# Shaping a nanobody against a Streptomyces response regulatory protein

Target sequence: MKRNDMNGATPSRILLVARETTLKGLLERLLVARGFTVVDGGTGVDTVSLLGSAGPVDLVICERTGPGLDEVALFEEIRRHPEHGRVPILALPPAEPECTVRALEAGVSDCLAKPFHPAEFVARVERLARPAAA

Starting nanobody (VHH) sequence: DVQLVESGGGLVQAGGSLRLSCAASGFTFDDVFMYWGRQAPGKGREWVSGIIQEFGYMAYASSVKGRFTISRDNAKNTLYLQMNNLKPEDTALYYCAREDLFSPDGGTYWGQGTQVTVSS

Predicted complex (target, then binder):
């Protein structure tokens, strides 16, 4: 039985930037099953605003931004933010190796290329979003 | 009791095809990740392909994409792996597995496996 009272436990909040596909639904369900609160980042355009106004965010997951917004530019914008610049970021890039390289060079904390084993996704999320690891 | 029984392995020449089956009992395929893995002699386990029916999610390791197709028959509670254009590198013990990804206490169950041997 999990206890989430005031014994020092902090709820982990995850901001999810993903396209409106069945994959987004799967990711949300996996996260909720592990006890995370999911903040819907939509296309990514409001990410910095959401980091500042939705309460503490322990992890940003970016599957894909919407049209007209570059994932690398988003990662660099987050990293430049004076208050939120250290938030962990997990990128879910396409399989092309150069996409993973560019995300890592832009300062993401980890990548997991698509398609992936869902248990590996959960394991990476738990590692990155744990309070001691963040 | 959860049981997974693989069948359909055998000896085949390179370029050939095999269809593996995994008969499941003790659970339904709802809300679980079903997958095929393999273990070649002297190597670690490798994830091959998986499916989550509820989301239509099907994924393949890059080494088998375009050659292998995962599918399932819910009425027969059976998972399949159609393997085409087989290569000697595909030689391995193939096993199916079940993971309960939507439970905090979820575990992994797998069968004993079925041997696939691809001769050149």
């Amino acid at each position: 039985m999990k206890r989430n009272d005031m014994n020092g436990a902090t709820p982990s909040r995850i901001l999810l930037v993903a396209r409106e596909t069945t994959l987004k639904g799967l990711l949300e369900r996996l996260l909720v099953a592990r006890g995370f609160t999911v903040v819907d980042g939509g296309t990514g355009v409001d990410t910095v605003s959401l980091l500042g106004s939705a309460g503490p965010v322990d992890l940003v997951i970016c599957e894909r931004t919407g049209p007209g917004l570059d994932e690398v530019a988003l990662f660099e914008e987050i990293r430049r933010h004076p208050e939120h610049g250290r938030v962990p970021i997990l990128a879910l890039p396409p399989a092309e190796p150069e996409c993973t390289v560019r995300a890592l060079e832009a300062g993401v904390s980890d990548c997991l290329a698509k398609p992936f084993h869902p248990a590996e996704f959960v394991a990476r999320v738990e590692r990155l979003a744990r309070p001691a690891a963040a | 009791d959860v049981q997974l029984v693989e069948s359909g392995g055998g000896l085949v020449q390179a370029g050939g095809s095999l269809r593996l089956s995994c008969a499941a009992s003790g659970f339904t395929f709802d809300d679980v990740f079903m997958y095929w893995g393999r273990q070649a002699p002297g190597k670690g386990r490798e994830w091959v392909s998986g499916i989550i029916q509820e989301f239509g999610y099907m994924a393949y390791a890059s080494s088998v994409k375009g050659r292998f197709t995962i599918s399932r028959d819910n009425a027969k509670n059976t998972l399949y792996l159609q393997m085409n254009n087989l290569k000697p590198e595909d030689t391995a013990l193939y096993y199916c597995a079940r993971e309960d990804l939507f439970s905090p206490d979820g575990g992994t169950y797998w069968g004993q496996g079925t041997q696939v041997t691809v001769s050149s």

The target is a response regulatory domain-containing protein from Streptomyces. On one side of the site, a helix presents the hydrophobic L23, L26 and L30 alongside the positively charged R29 and R34. On the other, a loop carrying P115, F116 and H117 leads into helical P118 and A119. Numbering runs sequentially along each chain and follows no antibody scheme.

All structures and binding outcomes here are computer predictions, not measurements. Each mutant is built from, and compared with, the best design so far, called the reference.

## CDR3 and its partners across the site

Is any binding penalty predicted from L101V+T108H?

Result: Yes, a large one. In the reference, binder L101 in CDR3 rests against target L30, P118 and A119, and its backbone hydrogen-bonds to target R34. Binder T108 has no lasting contact. The mutant cannot be placed reliably on the target, and neither change can be blamed alone.

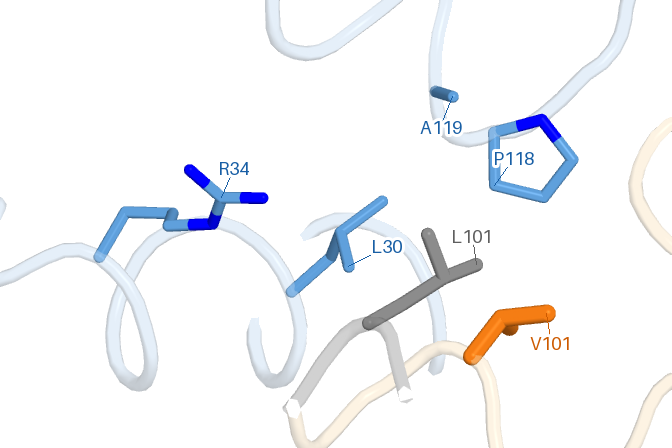
L101V beside target L30, R34, P118 and A119, with the old side chain in gray, the new one in orange and target residues in blue. Here and below, any dashes link polar atoms that lie close in one sampled model; the discussion ignores those that don't recur across predictions.

Is predicted binding gained or reduced with I52F+A59V+F102N?

Result: Sharply reduced. Before the changes, binder I52 and A59 in CDR2 meet target L26 and P115 respectively, while F102 in CDR3 covers target L26, R29 and L30. No dependable bound structure emerges afterwards. Small, polar asparagine may cover the leucines poorly, or the enlarged CDR2 side chains may crowd the interface.

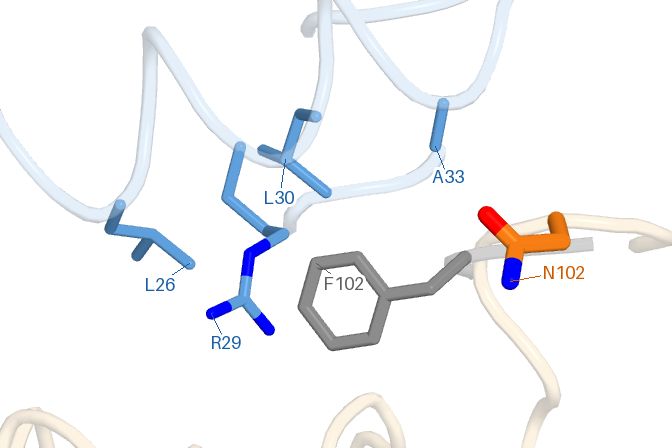
F102N with target L26, R29, L30 and A33.

Is modelled binding better after F33S+L101W, or not?

Result: No, it is far worse. Serine removes the CDR1 ring that lies against target H117 and P118, while tryptophan adds bulk where leucine fits among target L30, P118 and A119. Either could be costly, but the mutant's position is too uncertain to tell. The starting design remains the reference.

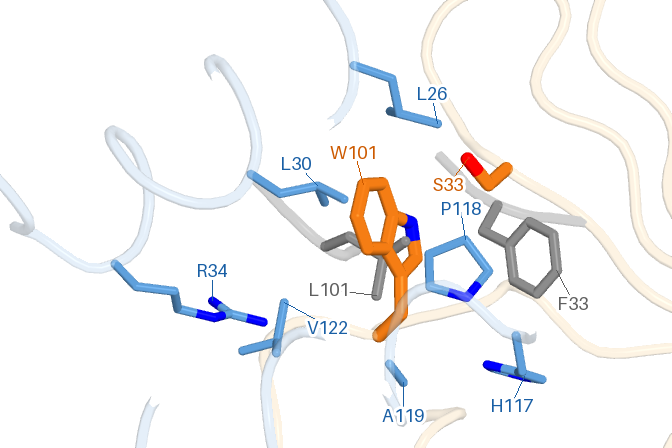
L101W and F33S laid onto the reference pose, near target L30, R34, H117, P118 and A119.

## Around target H117, L26 and the arginines

How would you characterise the computed impact of M58I+E99L on the bound state?

Result: It is stabilised, and this mutant becomes the reference. Binder position 58 in CDR2 makes no consistent target contact before or after. Position 99 in CDR3 only grazes target H117 and A119, whether as glutamate or leucine. These contacts do not explain the gain.

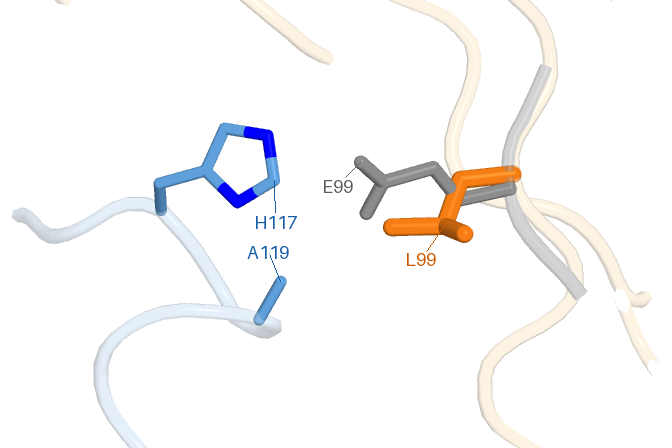
E99L with target H117 and A119.

Does Y35L+I52Q+Y57W carry a predicted binding penalty?

Result: No real penalty, and no bonus either, so the reference stays. Binder position 35 in CDR1 skims target H117 either way. Q52 only brushes target L26, whereas I52 sits against both L26 and P118. W57 keeps target L26 and P118 but gives up tyrosine's contact with L23 and its hydrogen bond to the F116 backbone. Meanwhile, binder F33 leaves target H117 and picks up L26 and L30, which may offset the losses.

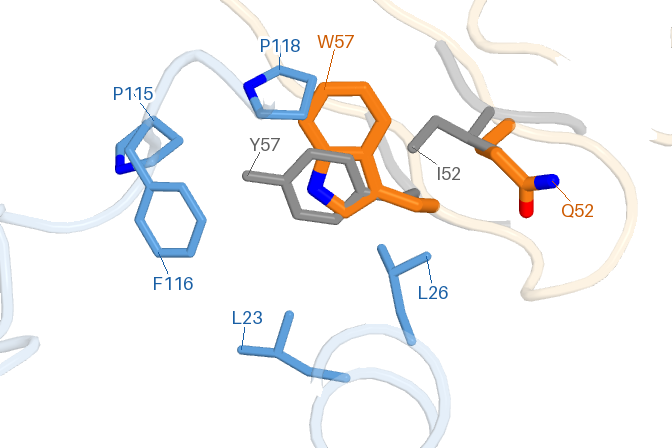
Y57W and I52Q with target L23, L26, P115, F116 and P118.

Is binding expected to be gained or reduced with D31E?

Result: Neither; it is about the same, and D31 is kept. Both acids form a salt bridge from CDR1 to target R29. The flexible arginine can probably accommodate either length.

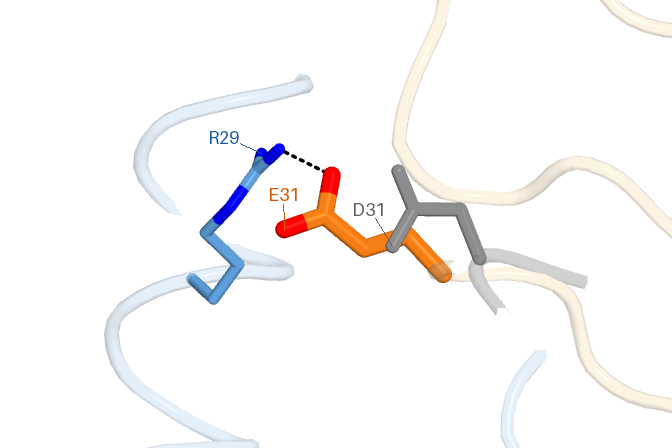
D31E with target R29.

Is predicted binding better after L101V alone, or not?

Result: Better, yes, and V101 joins the reference. Valine loses contact with target A119 but keeps L30 and P118. It also restores the backbone hydrogen bond to target R34, which L101 no longer makes after M58I+E99L. A shorter hydrophobic side chain may let CDR3 settle more comfortably. The earlier penalty from L101V+T108H could therefore reflect T108H or the different residues at binder positions 58 and 99.

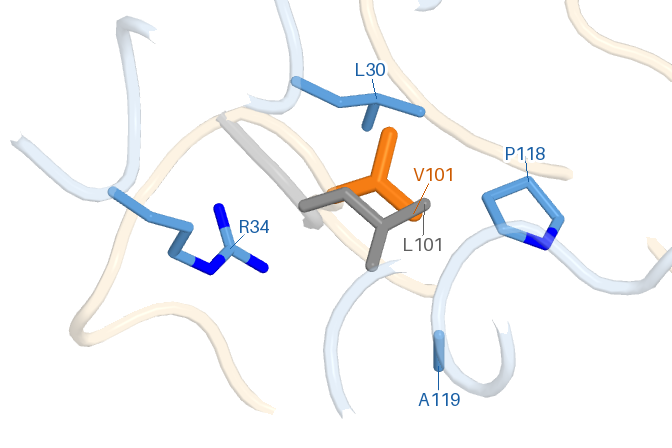
L101V with target L30, R34, P118 and A119.

## The target's L26 helix and P115 loop

What is the modelled impact of I52M+F55Q+Y57V on the bound state?

Result: It is strongly destabilised. In the reference, these CDR2 residues surround target L26. Binder F55 also lies along target G25 and R29, its backbone hydrogen-bonding to T22, while binder I52 and Y57 reach target P118. The mutant has no convincing placement, plausibly because losing both rings strips away much of this cover.

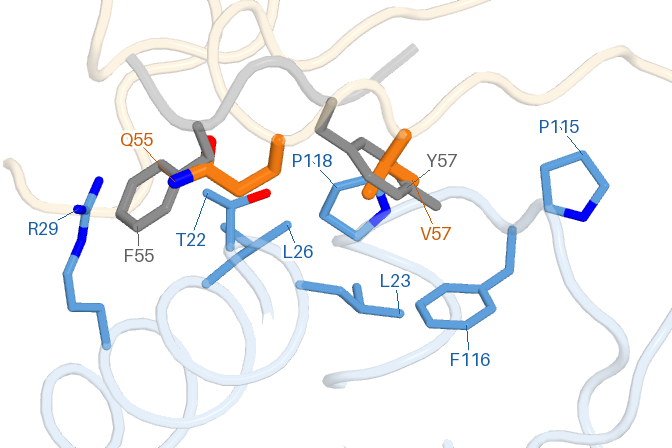
Y57V and F55Q with target T22, L23, L26, R29, F116 and P118.

Any predicted binding penalty from F102Y?

Result: Yes, a heavy one. Binder F102 touches target L26, R29 and L30, but tyrosine retains only R29. The sole addition is a hydroxyl, which suggests that a polar tip is hard to fit against these leucines.

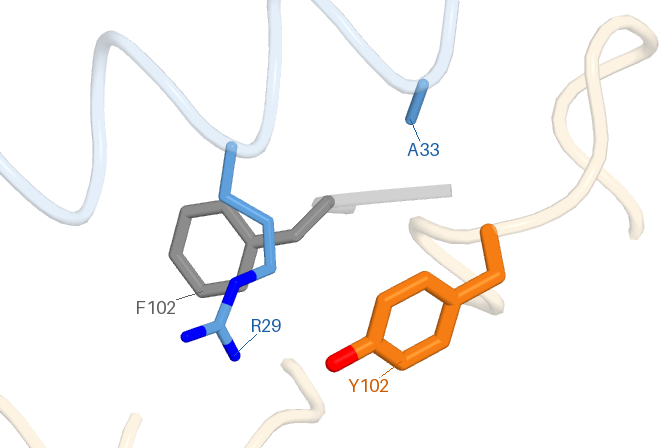
F102Y near target R29 and A33, with the old binder laid onto the new pose.

Is computed binding gained or reduced with A59S?

Result: Greatly reduced. The methyl group of binder A59 sits against the ring of target P115, and with serine the model finds no reliable arrangement. A hydroxyl here may have to shed water without gaining a hydrogen-bond partner.

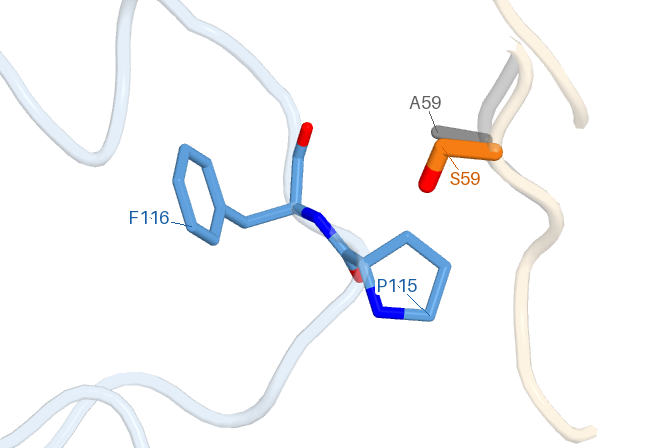
A59S laid onto the reference pose, beside target P115 and F116.

Is binding predicted to be better after Y57L, or not?

Result: No, it is much worse. Binder Y57 spans target L23, L26 and P118 and hydrogen-bonds to the F116 backbone. With leucine, the docking becomes uncertain. Tryptophan is tolerated in Y35L+I52Q+Y57W without that hydrogen bond, so a broad aromatic surface may be the more important feature.

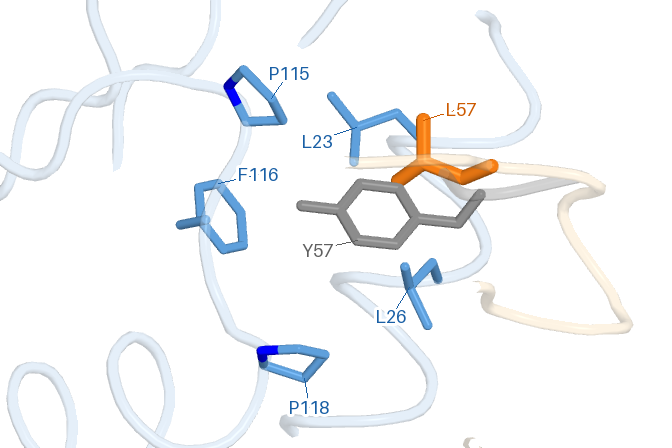
Y57L laid onto the reference pose, among target L23, L26, P115, F116 and P118.

How does D31V+F102M affect the predicted bound state?

Result: It is severely destabilised, leaving no trustworthy structure to inspect. Valine cannot form the salt bridge that binder D31 makes with target R29. Methionine is hydrophobic but lacks the flat face that binder F102 offers target L26, R29 and L30. Either loss may contribute.

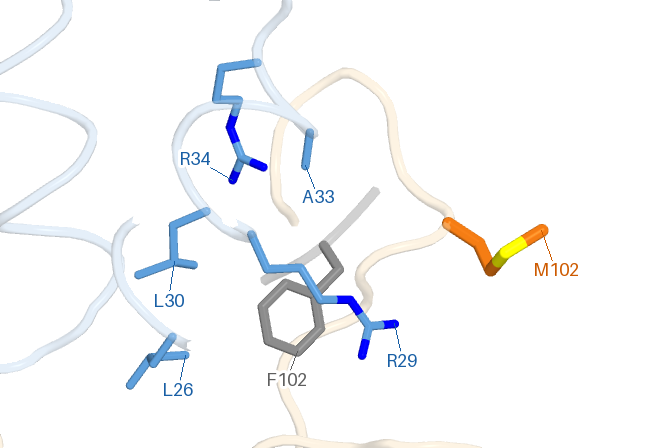
F102M laid onto the reference pose, near target L26, R29, L30, A33 and R34.

Is a binding penalty expected from D31E+F55Y+A59W?

Result: Yes, a large one. Binder E31 keeps the salt bridge to target R29, and Y55 keeps phenylalanine's contacts with target T22, G25, L26 and R29. W59 reaches target F116 as well as P115. However, binder E54 loses its own salt bridge to R29. The bulky tryptophan may displace CDR2, though its effect is not isolated here.

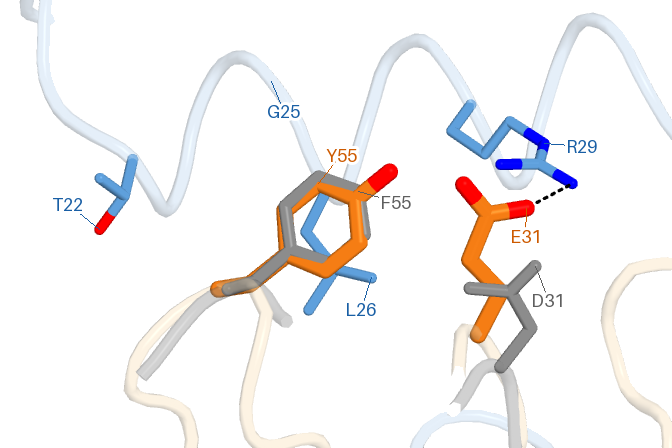
F55Y and D31E with target T22, G25, L26 and R29.

## Target H117 and the neighbouring leucines

Is modelled binding gained or reduced with F33W+L99E+S103D?

Result: Gained, and all three changes enter the reference. Binder W33 keeps phenylalanine's contacts with target H117 and P118 and adds a hydrogen bond to H117, presumably through its ring NH. Position 99 returns to glutamate, still only brushing target H117 and A119. D103 loses serine's faint contact with target R34, while binder P104 now rests against that arginine. The new hydrogen bond is a plausible contributor, but the credit cannot be divided among the changes.

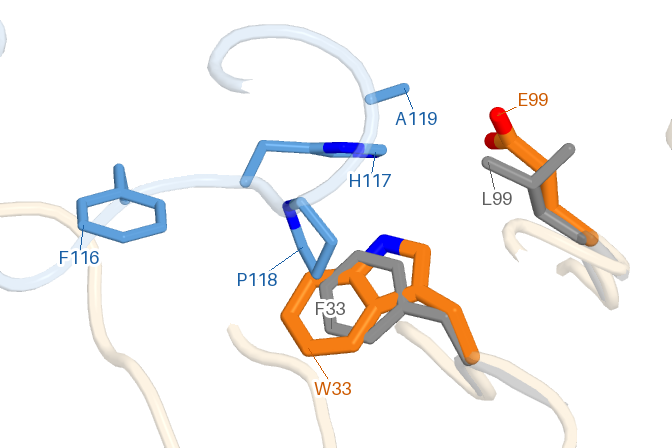
F33W and L99E with target F116, H117, P118 and A119.

Is computed binding better after I52L+F102Y, or not?

Result: No, it is worse. Binder position 52 meets target L26 with either side chain. Y102 keeps target R29 and L30 but trades L26 for A33, and binder F55 loses its backbone hydrogen bond to target T22. As with F102Y alone, tyrosine gives up L26, again suggesting a poor fit for the hydroxyl.

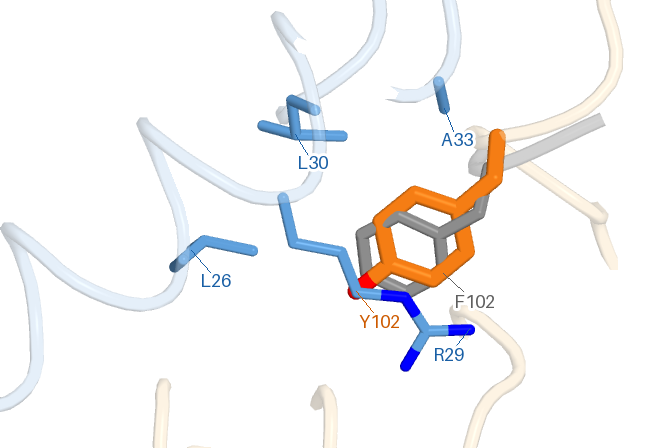
F102Y with target L26, R29, L30 and A33.

How would you characterise the predicted impact of W33Y+E99G on the bound state?

Result: It is greatly destabilised, with no well-defined binding arrangement. Tyrosine may not reproduce the way binder W33 covers target H117 and P118 and hydrogen-bonds to H117. Binder E99 has only glancing contact with target H117 and A119, but glycine could loosen CDR3. The two effects cannot be separated.

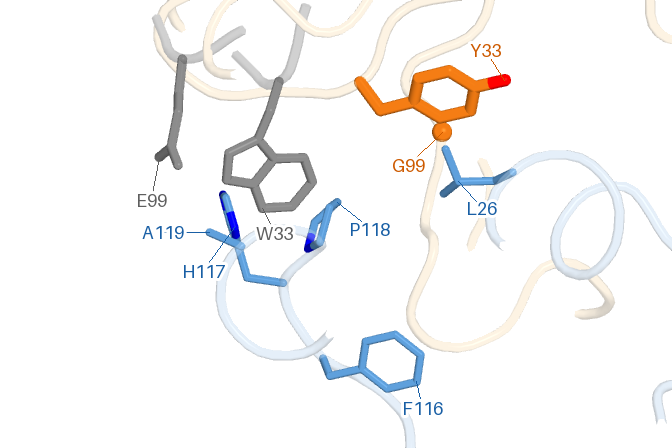
W33Y and E99G with target L26, F116, H117, P118 and A119.

## The whole interface

The best design is the reference established by F33W+L99E+S103D, which differs from the start by F33W+M58I+L101V+S103D. Its predicted binding is far better than the starting design's, and its interface is modelled with moderate confidence.

Final sequence: DVQLVESGGGLVQAGGSLRLSCAASGFTFDDVWMYWGRQAPGKGREWVSGIIQEFGYIAYASSVKGRFTISRDNAKNTLYLQMNNLKPEDTALYYCAREDVFDPDGGTYWGQGTQVTVSS

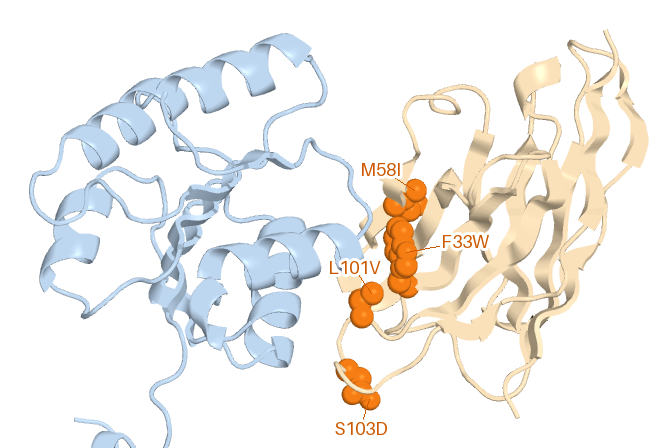
The final complex, with the target in pale blue, the binder in pale orange and side chains that differ from the start as orange spheres.

The predictions favour a binder that covers target L26, L30 and P118 with hydrophobic side chains. Binder F55, Y57 and F102 supply aromatic surfaces, supported by I52 and a compact V101, while the small, nonpolar A59 suits target P115. Polar contacts complete the interface: the binder's acidic D31 and E54 pair with target R29, and glutamate serves about as well at 31. The best design also sets binder W33 against target H117, although that change is only assessed alongside others.

The clearest things to avoid, each predicted from a single change, are an added hydroxyl at binder position 59 or 102 and leucine in place of the ring at 57. Combinations that enlarge position 59 or 101, or remove the ring at 33, 55 or 102, are also disfavoured, though the responsible change is less certain.